An antibody Fv against an HPF/RaiA family ribosome-associated protein

The starting design was an antibody Fv seated mainly on the strands of an HPF/RaiA family ribosome-associated protein from Bacteroidota. Nothing was measured experimentally; all structures and binding effects were computational predictions.

Target sequence: MKYTENYEGIKLDVQAVDINVDAAVQERIRKLLSRLGRYYRGITHADVYLEDKDTKSTKQKQVSIRLGVAGQDPFAAEYGDEFMALLAAVEEKLRRQLEKR

Starting Fv, numbered sequentially along each chain: VH: EVQLVESGGGLVQPGGSLRLSCAASGFTYDDYEDHWVRQAPGKGLEWVASIRSNGSYTYYADSVKGRFTISADTSKNTAYLQMNSLRAEDTAVYYCARIDLDGTPPDEYEYWGQGTLVTVSS VL: DIQMTQSPSSLSASVGDRVTITCRASQSILSFLAWYQQKPGKAPKLLIYSATNLASGVPSRFSGSRSGTDFTLTISSLQPEDFATYYCQQGARFQMTFGEGTKVEIK

This is the structural model for those sequences.
């Protein structure tokens, strides 16, 4: 699944590899951008990569997010069992990076 | 002042074993991955293995899975690559590199070691 | 796995030439692509991260661009120190994959 959206003035590009990203996850991504955008006004785009690696011995999800800002772009990645938890953890990493600006 | 230093390379017979070390210094990353990337003589770059700083996740290229084991000792700020059942095609310069999972530049190898040569030959 | 198809495999150019190297990803990697320069006997050096951003200390004659899954490294005016091999690398999946490399040689 992949989609592009203009959300609150931010160009959102989402790539979700071999997964059905339901409405709850899509809305969680929008909430992430809304919170960060209110916190830091200089965000112009977001690249969101989601993957669910399902192997015989390992089940692992990935979330990676890069924000487009002036200067160096904030980036965070997380791996684990649930996309909702990973999005929350990535949001907190990005918030801390934006706070240092 | 950040530095990665590989060691432990050498000449080994097929079927033998080596343990490579990647000693890191000067990094301030809280959440990172250490990676091994190799380059056979006259060839391109090939990713080999990675480990997350908390030790929770390891990944291997199919060409080395079951033969190589990546590990880390965070108290020594060092990653290791245990290479068993070595084959001639494992002959390469082995580089280590570190990726910041919480910072810039995003998800790319900014810092590389100088490499250590592994030669697998009869 | 994400395959990176890099072209050309080699090229010959003169000082002052404009050089273009391309990579195509087998699936969308968004902007998670890096370009590296490697000289013989040395570790690779990061040139471009996030498809378009110059790494620290990299001369402005280097630039990166993206169109969908197609990525381009451009050297606007080739200098003697630019004769090297160049690699693209996808960073979307943590299982990193590299292009096969492009050797830039002096004509």
């Amino acid at each position: 699944m992949k989609y592009t959206e203009n959300y609150e003035g931010i160009k959102l590009d989402v790539q979700a590899v071999d997964i059905n990203v339901d409405a709850a996850v899509q809305e969680r991504i929008r909430k992430l951008l809304s919170r960060l955008g209110r916190y830091y006004r200089g965000i112009t785009h977001a690249d969101v990569y989601l993957e669910d690696k399902d192997t015989k011995s390992t089940k692992q999800k990935q979330v990676s997010i890069r924000l487009g800002v002036a200067g160096q772009d904030p980036f965070a990645a997380e791996y684990g069992d649930e996309f909702m938890a990973l999005l929350a953890a990535v949001e907190e990493k990005l918030r801390r990076q934006l706070e240092k600006r | 002042e950040v530095q990665l230093v590989e060691s432990g390379g050498g000449l080994v017979q097929p079927g033998g074993s080596l343990r490579l070390s990647c000693a890191a210094s000067g990094f301030t990353y809280d959440d990172y991955e250490d990676h091994w990337v190799r380059q056979a003589p006259g060839k391109g770059l090939e990713w080999v293995a990675s480990i997350r700083s908390n030790g929770s996740y390891t990944y291997y290229a199919d060409s080395v899975k079951g033969r190589f084991t990546i590990s880390a000792d965070t108290s020594k700020n060092t990653a290791y690559l245990q290479m068993n059942s070595l084959r001639a095609e494992d002959t390469a310069v082995y580089y280590c590199a570190r990726i910041d999972l919480d910072g810039t530049p995003p998800d790319e190898y900014e810092y590389w070691g100088q490499g250590t040569l592994v030669t697998v030959s009869s | 796995d994400i395959q990176m198809t890099q072209s050309p495999s080699s090229l010959s150019a003169s000082v002052g030439d404009r050089v273009t190297i391309t990579c195509r990803a087998s699936q969308s990697i968004l902007s998670f692509l890096a370009w590296y320069q490697q000289k013989p006997g040395k570790a690779p050096k990061l040139l471009i991260y996030s498809a378009t951003n110059l790494a620290s200390g990299v001369p402005s004659r280097f630039s990166g661009s993206r169109s969908g899954t197609d990525f381009t490294l451009t050297i606007s005016s080739l200098q003697p120190e630019d004769f090297a091999t160049y690699y693209c690398q996808q960073g979307a999946r943590f299982q990193m994959t590299f292009g096969e490399g492009t050797k830039v040689e002096i004509k």

Heavy-chain CDR-H3 ran along a target strand, with backbone hydrogen bonds to the target's F75 and A77, and reached the helix bearing K93, R96 and Q97. CDR-H2 met the target's Q60, E78 and Y79, while the light-chain loops covered its D47, Y49, E51 and R66. Each new design was made from the incumbent, the best so far, and compared with it.

In the variant with heavy-chain E33F and light-chain L30I, the predicted interaction was greatly weakened. No reliable pose emerged. Heavy-chain E33 had only grazed the target's Y79, whereas light-chain L30 had lain against its Q15, D47, V48 and Y49. Isoleucine branches nearer the backbone and may have fitted that patch poorly, but the two changes could not be separated.

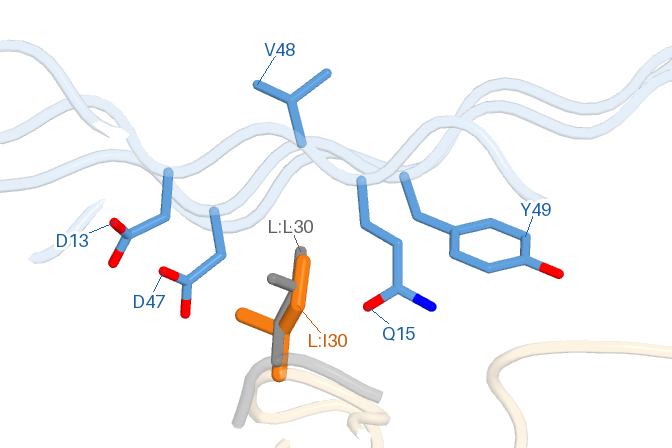
Light-chain L30I near the target's Q15, D47, V48 and Y49, with the old side chain gray, the new one orange and target residues blue. Each close-up shows one of several predicted models, with close polar atoms joined by dashes; some don't hold up in repeat predictions, and the text doesn't count them.

Introduced together, heavy-chain R52E and light-chain L30M and R93Y gave a far lower predicted affinity. The complex could not be modelled with confidence. Heavy-chain R52 had formed a salt bridge with the target's E78, and light-chain R93 with its E51. Reversing one charge and removing the other plausibly cost both pairings, whatever methionine did in place of leucine.

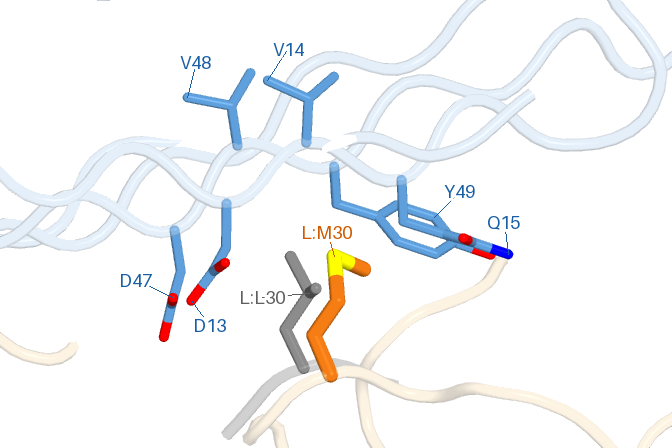
Light-chain L30M, laid onto the earlier pose, near the target's Q15, D47, V48 and Y49.

The heavy-chain P106G variant was predicted to associate far less readily than the incumbent. Its placement was uncertain. The proline had rested on the target's R66 and F75; glycine removes that ring and frees the backbone, so in this setting CDR-H3 may have lost both packing and shape.

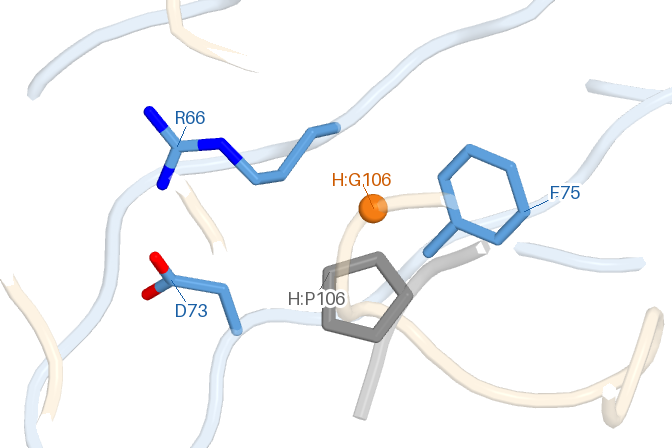
Heavy-chain P106G, laid onto the earlier pose, near the target's R66, D73 and F75.

With light-chain S50Y and Q95Y, the computed interaction was much weaker. No dependable pose was found. Light-chain S50 had sat against the target's R66, where a large ring might have been crowded, while light-chain Q95 had made no lasting contact.

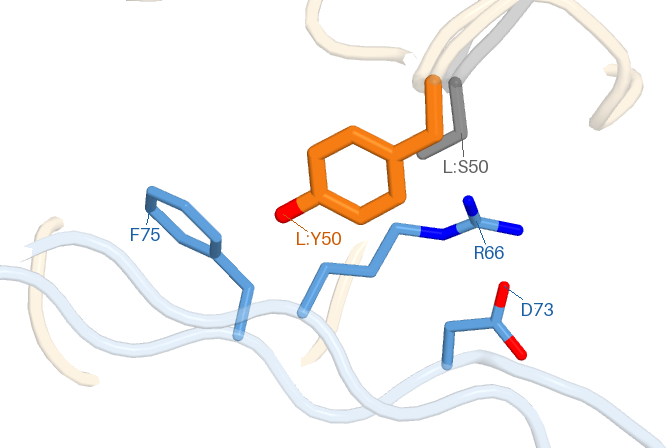
Light-chain S50Y near the target's R66, D73 and F75.

Heavy-chain R52V, Y59I and D102Q sharply reduced the predicted affinity. The binding geometry was left unresolved. The original residues had formed, respectively, a salt bridge with the target's E78, a hydrogen bond with Q60 and a salt bridge with R96. Valine and isoleucine cannot supply such polar partners, and glutamine lacks the charge, so any of these losses could have mattered.

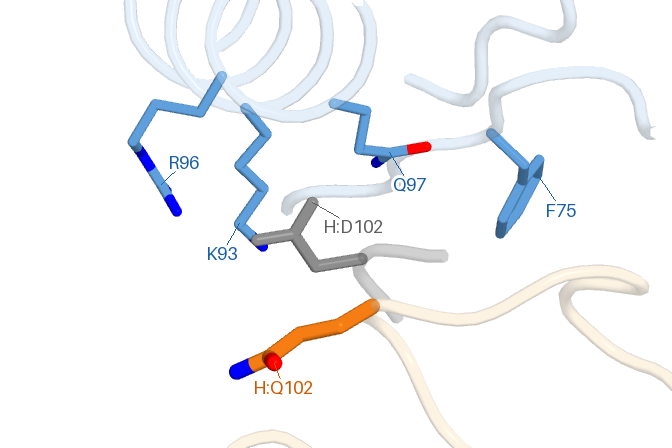
Heavy-chain D102Q, laid onto the earlier pose, near the target's K93, R96 and Q97.

The design carrying heavy-chain Y59Q and light-chain S31Y was expected to bind far less readily. It yielded no trustworthy pose. Heavy-chain Y59 had lain against the target's Q60, and light-chain S31 had hydrogen-bonded to its D47 and R66. Tyrosine keeps a hydroxyl but holds it much farther out, probably beyond the reach of that pair.

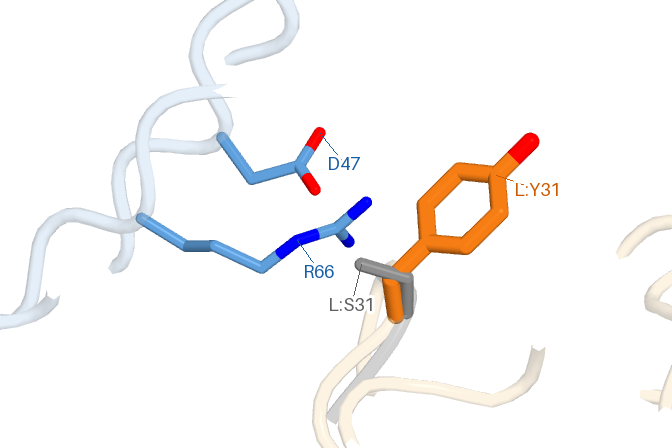
Light-chain S31Y near the target's D47 and R66.

In the heavy-chain Y59N, G103M and P106R variant, the modelled interaction was severely weakened. Again no pose was convincing. Asparagine shortened the side chain that had met the target's Q60, methionine added bulk where glycine's backbone had bonded to the target's F75, and arginine put a positive charge near the target's R66. Each was a plausible liability.

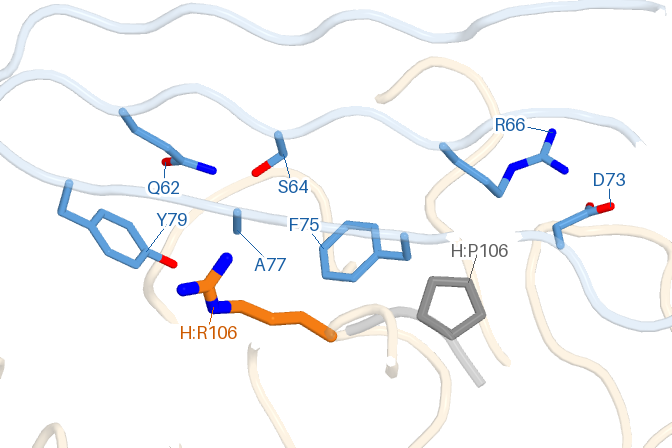
Heavy-chain P106R, laid onto the earlier pose, near the target's R66, D73 and F75.

Light-chain F32Y and N53D gave a much poorer predicted affinity. The Fv could not be placed reliably. Light-chain F32 had nestled among the target's D47, R66 and F75, perhaps with no room for a hydroxyl. Light-chain N53 had hydrogen-bonded to the target's D73, which an aspartate would tend to repel.

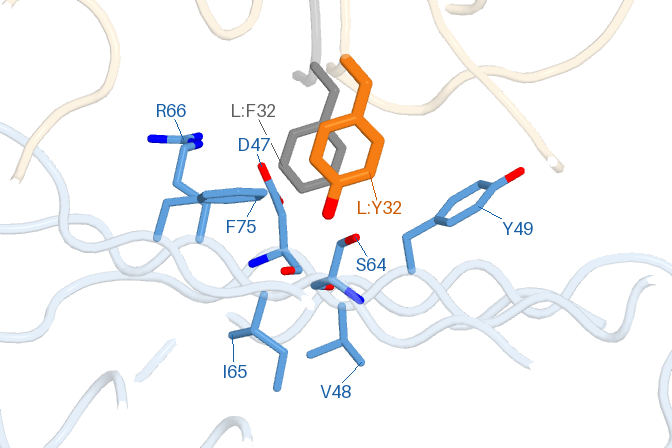
Light-chain F32Y, laid onto the earlier pose, near the target's D47, R66 and F75.

The heavy-chain D107M variant was predicted to associate more readily and became the incumbent. Both residues lay against the target's F75, so the gain may have come from removing a carboxylate from beside an aromatic ring. Heavy-chain T104 also picked up the target's P74, although heavy-chain L101 left the target's Y79 and light-chain S31 lost its bond to the target's R66.

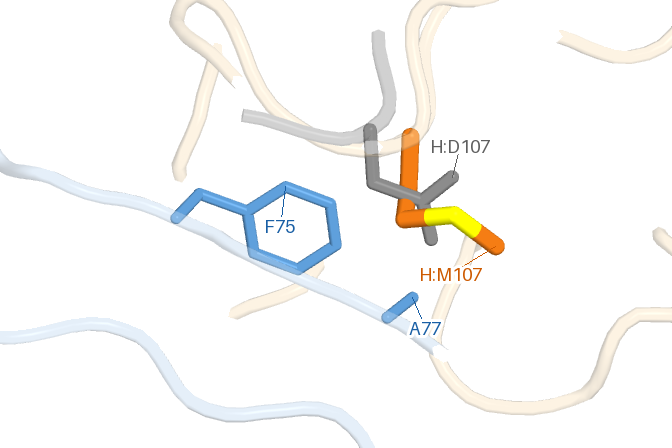
Heavy-chain D107M near the target's F75 and A77.

With heavy-chain D102E and P106G, the predicted interaction was strengthened, and both changes were carried forward. The longer glutamate kept the salt bridge with the target's R96 and the contact with K93, and lay against Q97 instead of hydrogen-bonding to it. Glycine largely gave up the target's F75, while heavy-chain T104 traded packing on the target's D73 and P74 for a hydrogen bond to the D73 backbone. P106G had fared badly alone, so its effect apparently depended on the surrounding loop.

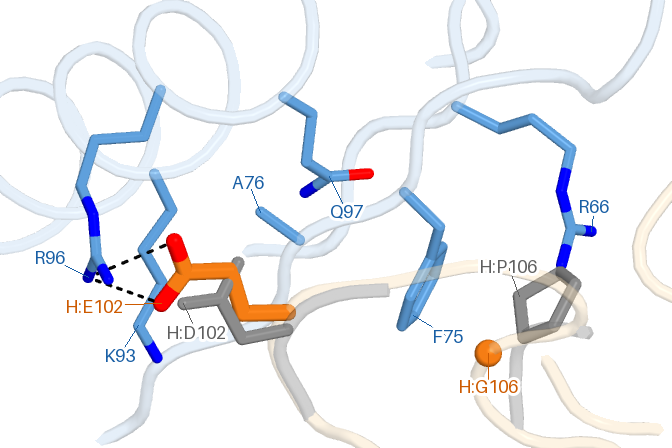
Heavy-chain D102E and P106G near the target's F75, K93, R96 and Q97.

Heavy-chain D30E and R52G, with light-chain S31D, greatly compromised the predicted affinity. No pose could be trusted. Heavy-chain D30 had by then paired with the target's R96, and glutamate at least retained that charge. Likelier costs were the removal of the arginine facing the target's E78 and the arrival of an acid where serine had bonded to the target's D47.

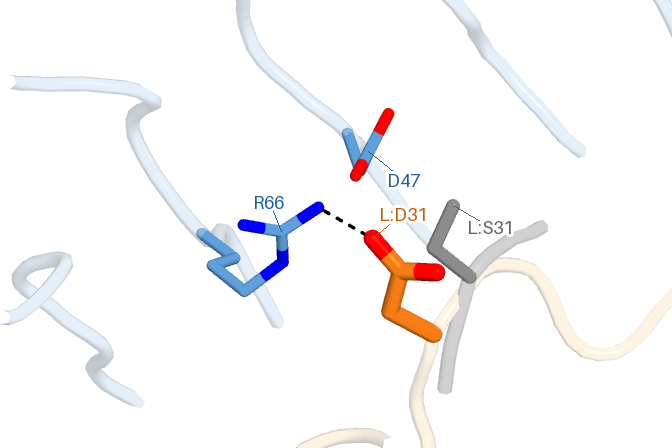
Light-chain S31D near the target's D47 and R66.

The variant with heavy-chain E102D and P105S and light-chain Q95P was expected to associate far less readily. The restored aspartate still paired with the target's R96. However, heavy-chain position 105 lost its backbone hydrogen bond to the target's R66, heavy-chain T104 lost its bond to the D73 backbone, and light-chain position 95 no longer brushed the target's K53. Exchanging prolines may have reshaped both loops, though no single change could be blamed.

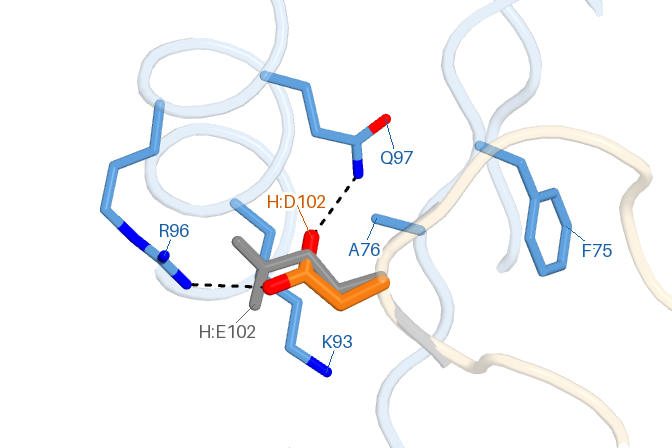
Heavy-chain E102D near the target's K93, R96 and Q97.

In the heavy-chain R52K and M107G variant, the computed interaction was weakened. Lysine kept the charge but held neither the salt bridge to the target's E78 nor the contact with Y79, suggesting that arginine's reach and flat guanidinium group mattered. Glycine only skimmed the target's F75, and heavy-chain T104 again lost its bond to the target's D73 backbone.

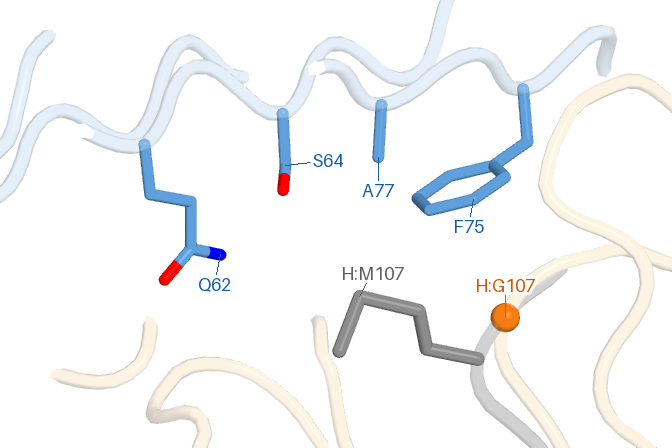
Heavy-chain M107G near the target's F75 and A77.

Heavy-chain N54D and M107G, with light-chain N53S, improved the predicted affinity, and this design became the incumbent. The contacts did not explain the gain. Heavy-chain position 54 stayed clear of the target, glycine surrendered most of the packing on the target's F75, and serine dropped the hydrogen bond to its D73, although heavy-chain T104 regained packing there. Methionine was evidently dispensable, which pointed toward R52K as the previous design's weakness.

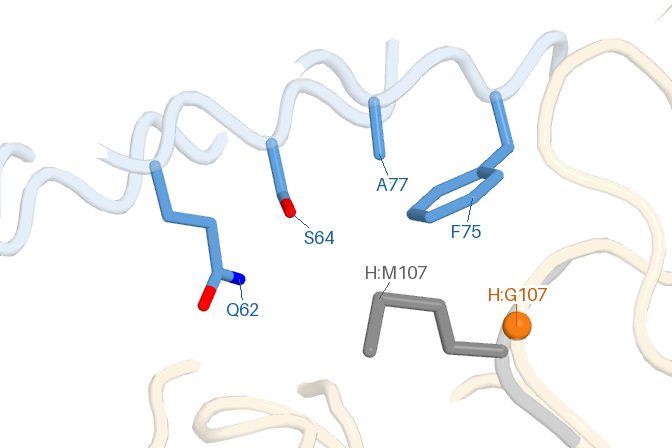
Heavy-chain M107G near the target's S64, F75 and A77.

The design with heavy-chain E33F and P105N was predicted to bind less readily. In the incumbent, heavy-chain E33 both touched the target's Y79 and hydrogen-bonded to it; phenylalanine kept only the packing. Position 105 made no persistent contact either way, but heavy-chain T104 shifted its hydrogen bond from the target's D73 backbone to Q72. The lost glutamate bond or a looser loop could have been responsible.

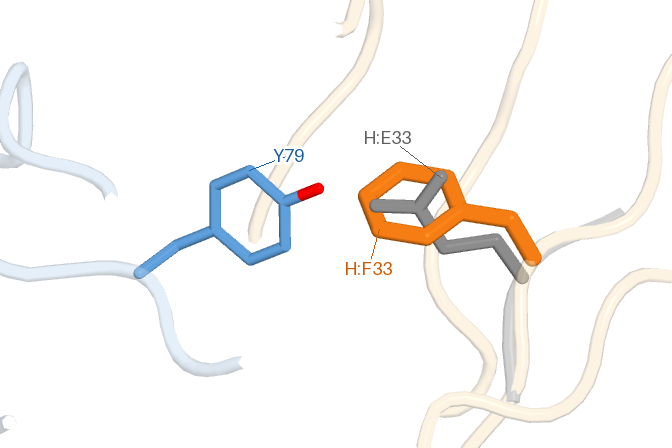
Heavy-chain E33F near the target's Y79.

With light-chain R93Y, the predicted interaction was greatly weakened. Tyrosine settled against the target's V17 and Y49, abandoning the salt bridge to E51. Neighbouring light-chain F94 and Q95 lost their contact with the target's A77 and hydrogen bond to K53, respectively. New bonds to the target's R66 did not compensate, suggesting that the arginine had anchored CDR-L3.

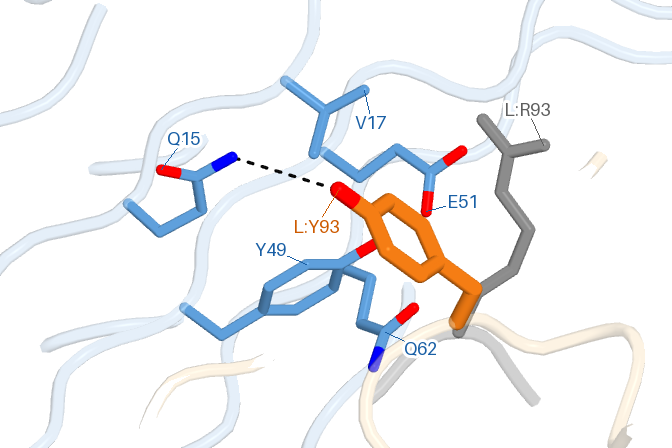
Light-chain R93Y near the target's V17, Y49 and E51.

The best design overall carried heavy-chain N54D, D102E, P106G and D107G with light-chain N53S. It was predicted to bind far better than the start, with a confidently modelled interface.

Final Fv: VH: EVQLVESGGGLVQPGGSLRLSCAASGFTYDDYEDHWVRQAPGKGLEWVASIRSDGSYTYYADSVKGRFTISADTSKNTAYLQMNSLRAEDTAVYYCARIDLEGTPGGEYEYWGQGTLVTVSS VL: DIQMTQSPSSLSASVGDRVTITCRASQSILSFLAWYQQKPGKAPKLLIYSATSLASGVPSRFSGSRSGTDFTLTISSLQPEDFATYYCQQGARFQMTFGEGTKVEIK

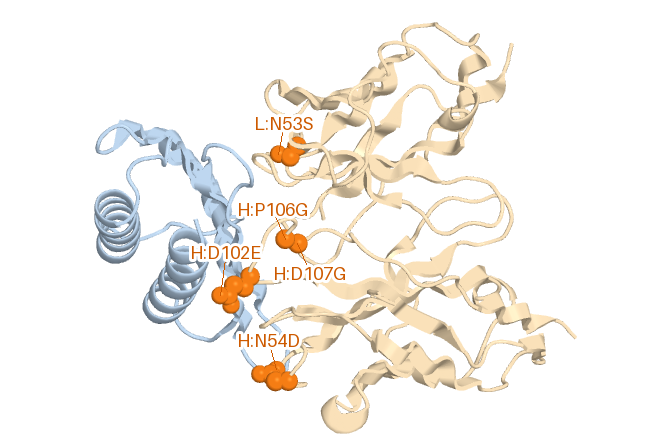
The final complex, with the target pale blue, the binder pale orange and side chains that differ from the start as orange spheres.

For this target, the predictions favored matched charges: light-chain R93 for the target's E51, heavy-chain R52 for its E78, and acids at heavy-chain 31 and 102 for its K93 and R96. They favored a CDR-H3 that bonded through the backbone of heavy-chain L101 and G103 to the target's A77 and F75, with heavy-chain T104 at the target's D73. Heavy-chain 107 did better uncharged, and glycine at 106 succeeded only alongside other loop changes.

The favored designs also kept light-chain L30 and F32 over the target's D47 and Y49, a small hydroxyl at light-chain 31 for its D47 and R66, and heavy-chain E33 and Y59 for its Y79 and Q60. The predictions discouraged replacing either arginine, adding bulk near the target's R66, placing acids against its D47 or D73, and removing heavy-chain P105. Of these cautions, only the one for light-chain R93 rested on an isolated change; the others were inferred from combinations.